# Editing a minibinder against a Flavobacterium immunity protein

The surface covered by this binder was made mostly of loops, with a few strand residues, and mixed hydrophobic side chains with acidic ones. It belonged to Immunity protein 50 of a polymorphic toxin system from Flavobacterium. The 70-residue minibinder faced it with two helices.

Target sequence: MNIKFERIKRAEFKNKQNSIVLFEKTSDDNFGEIQWNGCVFQFGWRGDFILPVVKEIDLMRFGLGVDFNFVIVDIVKKEIIYKIELDDYFINFIVKGNVIYIASELKVIQLEIDNFEILNEFYLPEIFDDFVITNDSIIASCIDNQTINLSNF

Starting binder: NIADLEISYKKLDADLAVIKRRFGLSDREFLRLRRAVLIEADANPGAESFIVPYETPAGQRLRILVERNS

A model of the two together, with the target as the first chain:
């Protein structure tokens, strides 16, 4: 089944049997729930600017980016198996081949999917807008339409 | 015309959220404005207040007085 993310109310947070809380802080104002393959995960976050991004990585792992963090969760182990703290707000990520591309405001990190080695870091000239996949290229576009080619791997 | 605005650096995110709503800024445009304020704050480290000129993508010009200790 496809992975499903929903915002939930504070009253629903930690009130579901067999759910796993990934992370939270006392100061969090927002709460979310992820359902995938019979597993239920919950988490809190603070920022109101960029919604969390949750995407499948493979059959057993998903990525979650929110606030200043990106994590990888293994649904068999039911735990975070990798976490990186970003220099500025997380915006989006994509998976292509064996690489995870993690975008924050002014940087894209290329992460090797199996050993979590940082393969490269690209500084952007302006706030990240989106990823563009053209033929065999992966491009980061900025809000002023400048682009950086990320396919140099 | 220029819109004259006043915000508190100690309440930066909250005060900028009001500006975001008033001028219809996207999440990305909000982050760009927030970064502009942070850059000017770093350029004026001892100042009690400083001015951030900013132009929205729609061409609305803002002049934001930022008070550091309010």
């Amino acid at each position: 089944m496809n992975i499903k993310f929903e915002r939930i109310k504070r009253a629903e947070f930690k009130n579901k049997q067999n759910s796993i809380v990934l992370f939270e802080k006392t100061s969090d104002d927002n709460f979310g729930e992820i359902q995938w393959n019979g597993c239920v995960f919950q988490f809190g976050w603070r920022g109101d600017f960029i919604l969390p991004v949750v995407k499948e990585i493979d059959l057993m792992r998903f990525g979650l980016g929110v606030d200043f963090n990106f994590v990888i969760v293994d649904i068999v182990k039911k735990e975070i198996i990798y976490k990186i703290e970003l220099d500025d707000y997380f915006i989006n990520f994509i998976v292509k081949g064996n690489v995870i591309y993690i975008a924050s405001e002014l940087k894209v990190i290329q992460l090797e999917i199996d050993n979590f080695e940082i393969l490269n870091e690209f500084y952007l000239p302006e706030i990240f807008d989106d990823f563009v996949i053209t033929n065999d290229s992966i491009i980061a576009s900025c809000i002023d339409n400048q682009t950086i080619n990320l396919s140099n791997f | 015309n220029i819109a004259d605005l006043e915000i508190s650096y100690k309440k930066l995110d909250a005060d900028l959220a009001v500006i975001k709503r008033r001028f219809g800024l996207s999440d990305r445009e909000f982050l760009r404005l927030r970064r502009a304020v942070l850059i000017e704050a770093d350029a004026n480290p001892g100042a009690e207040s400083f001015i951030v000129p900013y132009e929205t993508p729609a061409g609305q010009r803002l002049r934001i007085l930022v008070e550091r200790n309010s």

Each step compared one binder edit with the working design, the best sequence up to that point. All structures and effects on binding were computational predictions, and none was measured.

## Step 1: L31->W

For the binder carrying L31->W, predicted association was strongly disfavored relative to the starting design. L31, on helix 2, had nestled among target I50, Y89, I91 and E105. With tryptophan, the binder could not be placed reliably, perhaps because the ring was too large for that space.

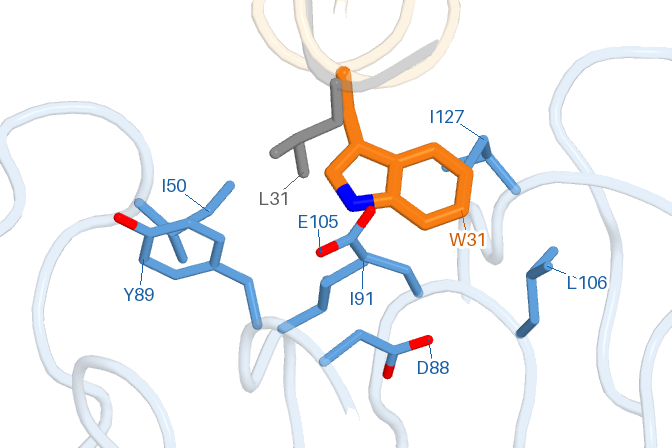
L31->W overlaid on the earlier pose, with the old side chain gray, the new one orange, and target residues including I50, Y89, I91 and E105 blue. These views use one predicted model apiece and draw its polar contacts as dashes; the text follows the consensus of the predictions, so the two can differ.

## Step 2: A14->K

A14->K appeared beneficial to predicted binding and entered the working design. Neither side chain at this helix 1 position touched the target consistently, so contacts did not explain the gain. Added positive charge may have suited the acidic surface.

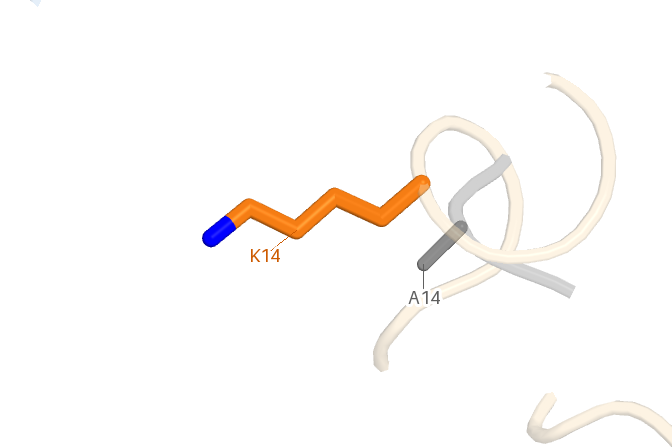
A14->K, with no target residue near enough to draw.

## Step 3: R35->T

Against the working design, R35->T likely lost heavily on modelled binding. From helix 2, R35 had formed salt bridges with target D88 and E105 and rested against L106. Short, neutral threonine could not supply such bridges, which may explain why the binder's position became uncertain.

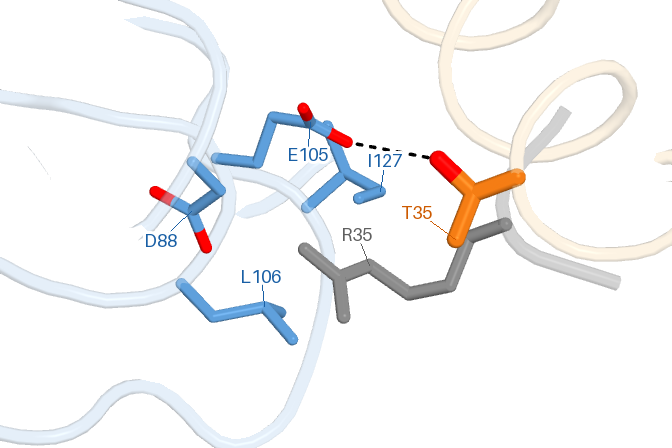
R35->T beside target D88, E105, L106 and I127.

## Step 4: D27->Q

With D27->Q, computed association was strongly disfavored. D27, on helix 2, had leaned on target I50, and the variant had no dependable bound arrangement. That contact hardly explained so large a loss, though aspartate may also have stabilized the binder's helix.

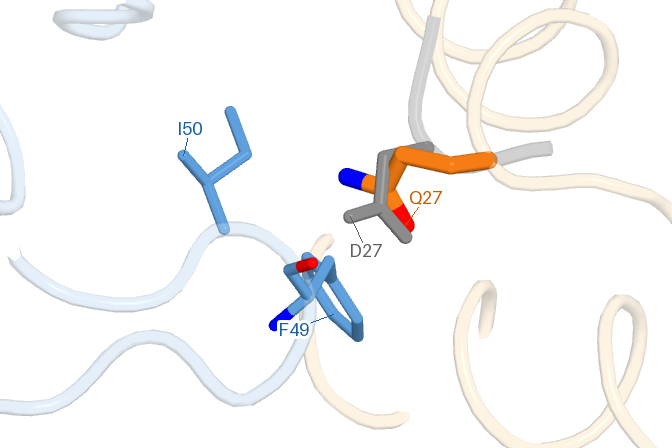
D27->Q near target F49 and I50.

## Step 5: R32->M

R32->M appeared detrimental to predicted binding. The helix 2 arginine had paired its charge with target E126 while lying against I127 and I143. Methionine offered a flexible, nonpolar chain without the charge, and no convincing complex emerged.

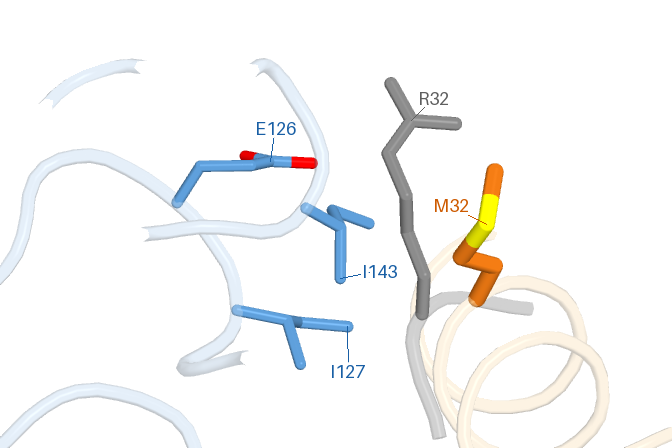
R32->M with target E126, I127 and I143.

## Step 6: L31->Q

Against the working design, L31->Q was predicted to lose by a wide margin. The binder's placement was again unreliable. A polar amide probably made a poor substitute for leucine against target I50, Y89 and I91, since burying it costs hydrogen bonds to water.

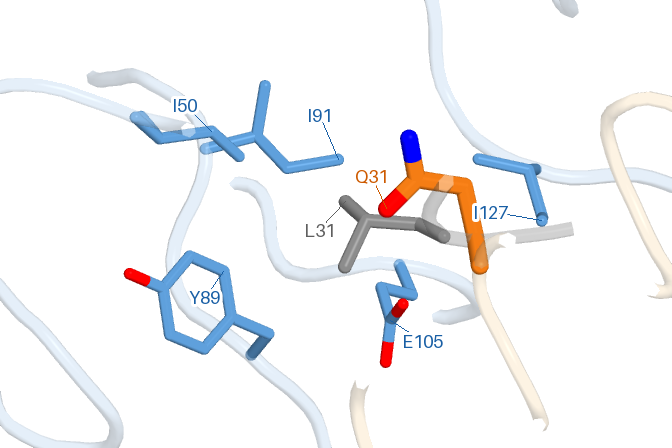
L31->Q among target I50, Y89, I91, E105 and I127.

## Step 7: E29->H

For the binder carrying E29->H, modelled association was favored, and the edit was kept alongside K14. Binder E29, on helix 2, had made no lasting contact, whereas histidine met target I143. The new packing, the removal of negative charge near an acidic surface, or both may have helped.

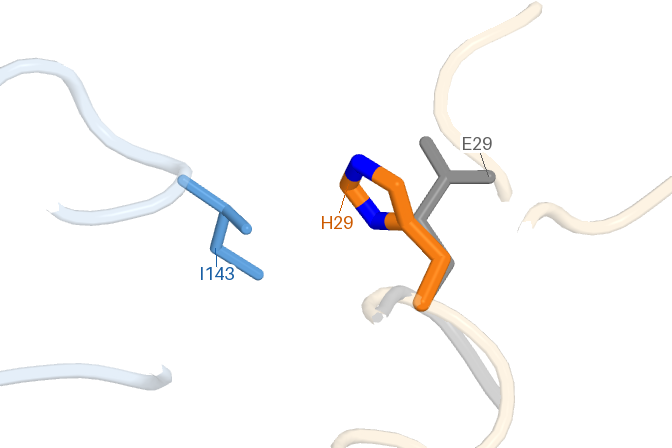
E29->H next to target I143.

## Step 8: D13->W

D13->W appeared to harm computed binding. On helix 1, aspartate had touched target F49, and tryptophan kept that contact while also reaching Y89. The contacts left the loss unexplained, a reminder that extra packing need not improve a design.

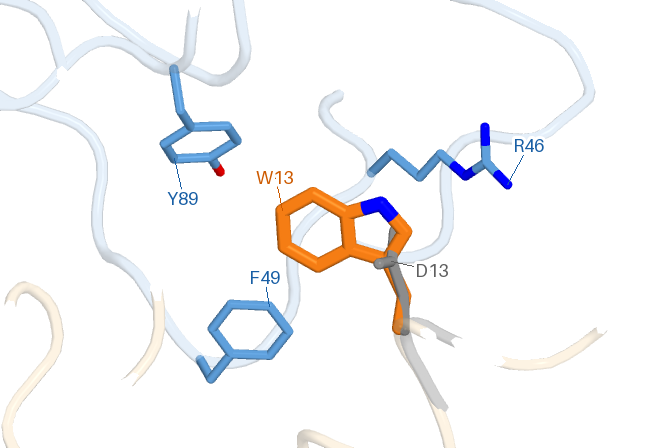
D13->W with target R46, F49 and Y89.

## Step 9: K20->V

K20->V likely tied with the working design on predicted binding and was not kept. On helix 1, valine settled against target F49, which lysine had only grazed. Binder A17 also reached F49, and binder R28 gained contact with target I91 and a hydrogen bond to the F128 backbone. However, binder D13 and H29 left target F49 and I143, respectively, so gains and losses may have cancelled.

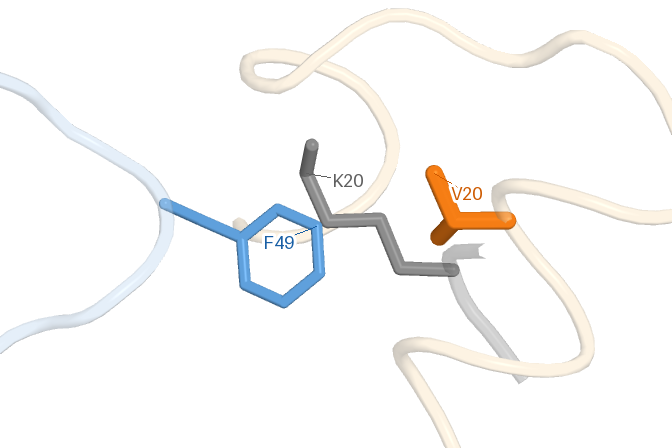
K20->V beside target F49.

## Step 10: F30->T

With F30->T, predicted association was strongly favored, and the edit joined the working design. Both side chains met target F49 from helix 2. Elsewhere, binder D13 gained a hydrogen bond to target Y89 and came against target D48, despite their like charges. The smaller threonine may have let helix 1 sit closer to the target.

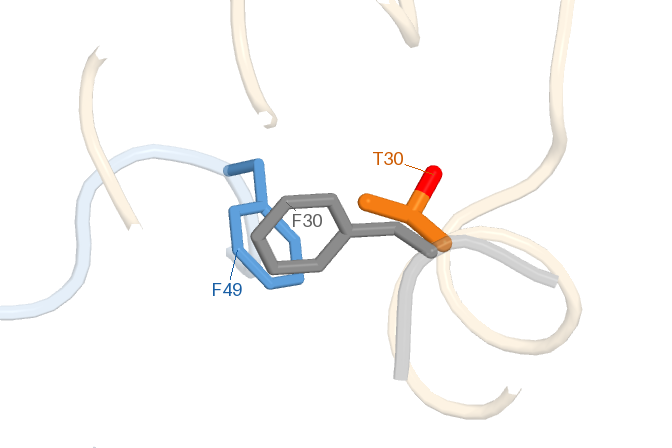
F30->T next to target F49.

## Step 11: R32->Y

R32->Y appeared inconsequential for modelled binding, so arginine stayed. Tyrosine gave up the salt bridge to target E126 but lay against E126, I127 and I143. Its broad ring may have compensated for the missing charge in a way methionine had not.

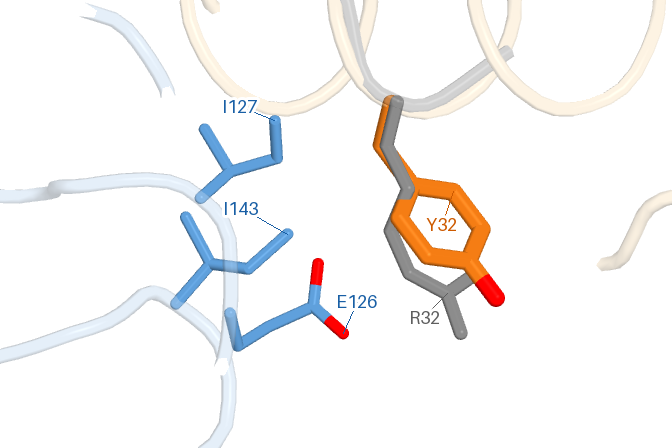
R32->Y with target E126, I127 and I143.

## Step 12: R28->V

Against the working design, R28->V likely lost on computed binding. From helix 2, arginine had formed a salt bridge with target D129 and a hydrogen bond to its backbone. Valine retained contact with target I127 and I143 and added I91, but this apparently did not repay the loss of those polar bonds.

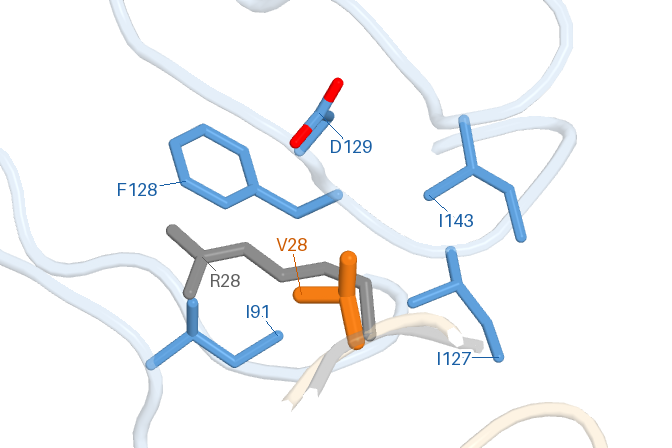
R28->V among target I91, I127, F128, D129 and I143.

## Step 13: L16->R

For the binder carrying L16->R, predicted association was strongly disfavored. Leucine, on helix 1, had rested on target F49. Arginine touched both F49 and D48, and binder R34 also reached F49, but binder D13 lost its contact with target D48 and its hydrogen bond to Y89. The longer, charged side chain may have disturbed the seating of helix 1.

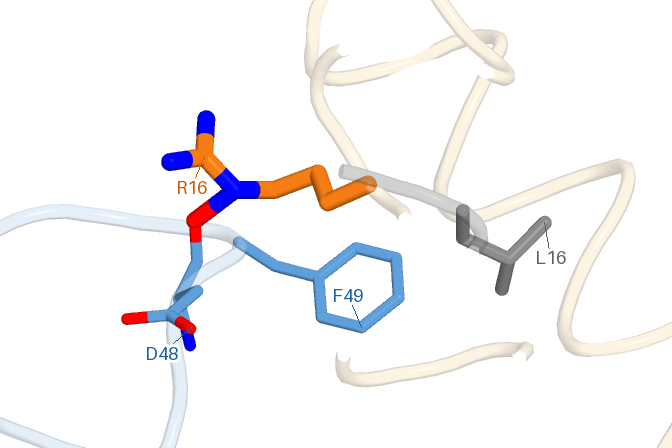
L16->R near target D48 and F49.

## Step 14: K14->R

K14->R appeared to make little difference to predicted binding, and lysine was retained. By this stage, binder K14 formed salt bridges with target D29 and D48. Arginine kept the bridge to D29 and engaged D48 through a backbone hydrogen bond, suggesting that either positive residue suited the site.

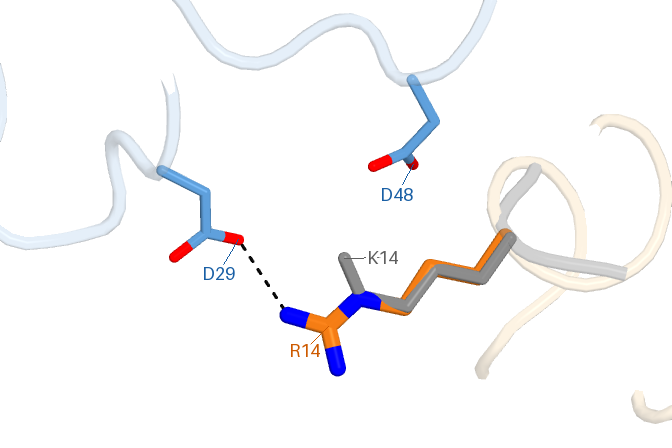
K14->R with target D29 and D48.

## Step 15: L31->M

Against the working design, L31->M likely lost on modelled binding, though by less than tryptophan or glutamine had in their steps. Leucine and methionine both touched target F49, I50, Y89, I91 and E105, so the contacts offered no explanation. Branched leucine may have fitted more snugly than flexible methionine.

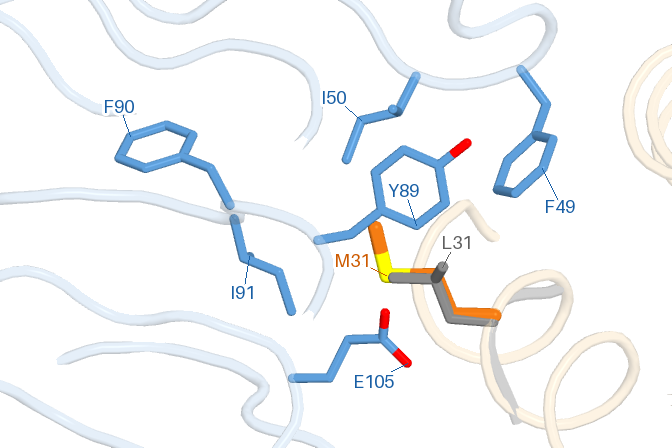
L31->M among target F49, I50, Y89, F90, I91 and E105.

## Step 16: R34->D

With R34->D, computed association was strongly disfavored. R34, on helix 2, had lain against target Y89, and the variant could not be positioned with confidence. Aspartate probably sacrificed that packing while bringing negative charge toward an acidic surface.

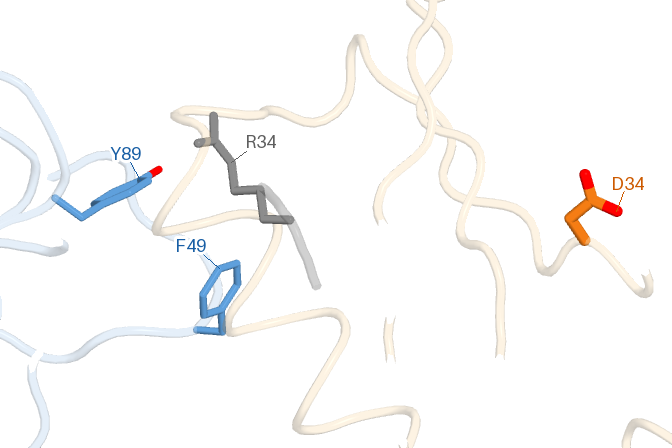
R34->D overlaid on the earlier pose, with target F49 and Y89.

## The final design: A14->K + E29->H + F30->T

The best design carried A14->K + E29->H + F30->T. It was predicted to bind far better than the start, with a confidently modelled interface.

Final binder: NIADLEISYKKLDKDLAVIKRRFGLSDRHTLRLRRAVLIEADANPGAESFIVPYETPAGQRLRILVERNS

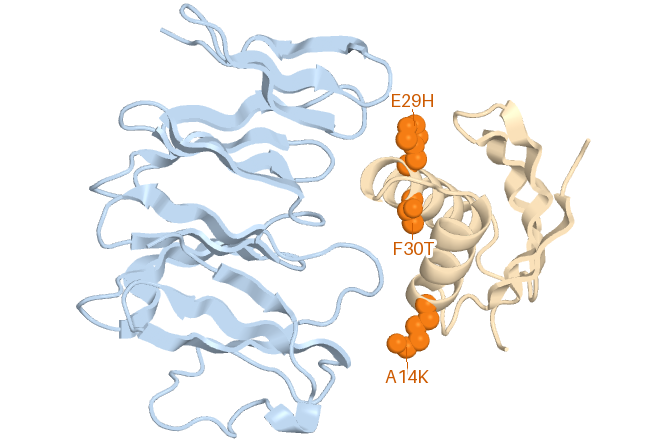
The final complex, with the target pale blue, the binder pale orange, and side chains that differ from the start as orange spheres.

## What this target wanted from a binder

The predictions favored leucine at binder position 31, seated among target I50, Y89 and I91, with arginines around it: R28 for target D129, R35 for D88 and E105, and R34 for Y89. Binder position 32 accepted arginine or tyrosine, but methionine fared worse. Helix 2 also did best with aspartate at 27, histidine at 29 and the small threonine at 30.

On helix 1, they favored a positive residue at 14 for target D29 and D48, leucine at 16 against target F49, and aspartate at 13 within hydrogen-bonding reach of target Y89. Position 20 tolerated lysine or valine.

The predictions argued against bulky, polar or more flexible replacements at 31, short side chains at 28, 34 and 35, and large aromatic rings at 13 and 30. Positive charge suited this acidic surface in several places, but was best avoided at position 16.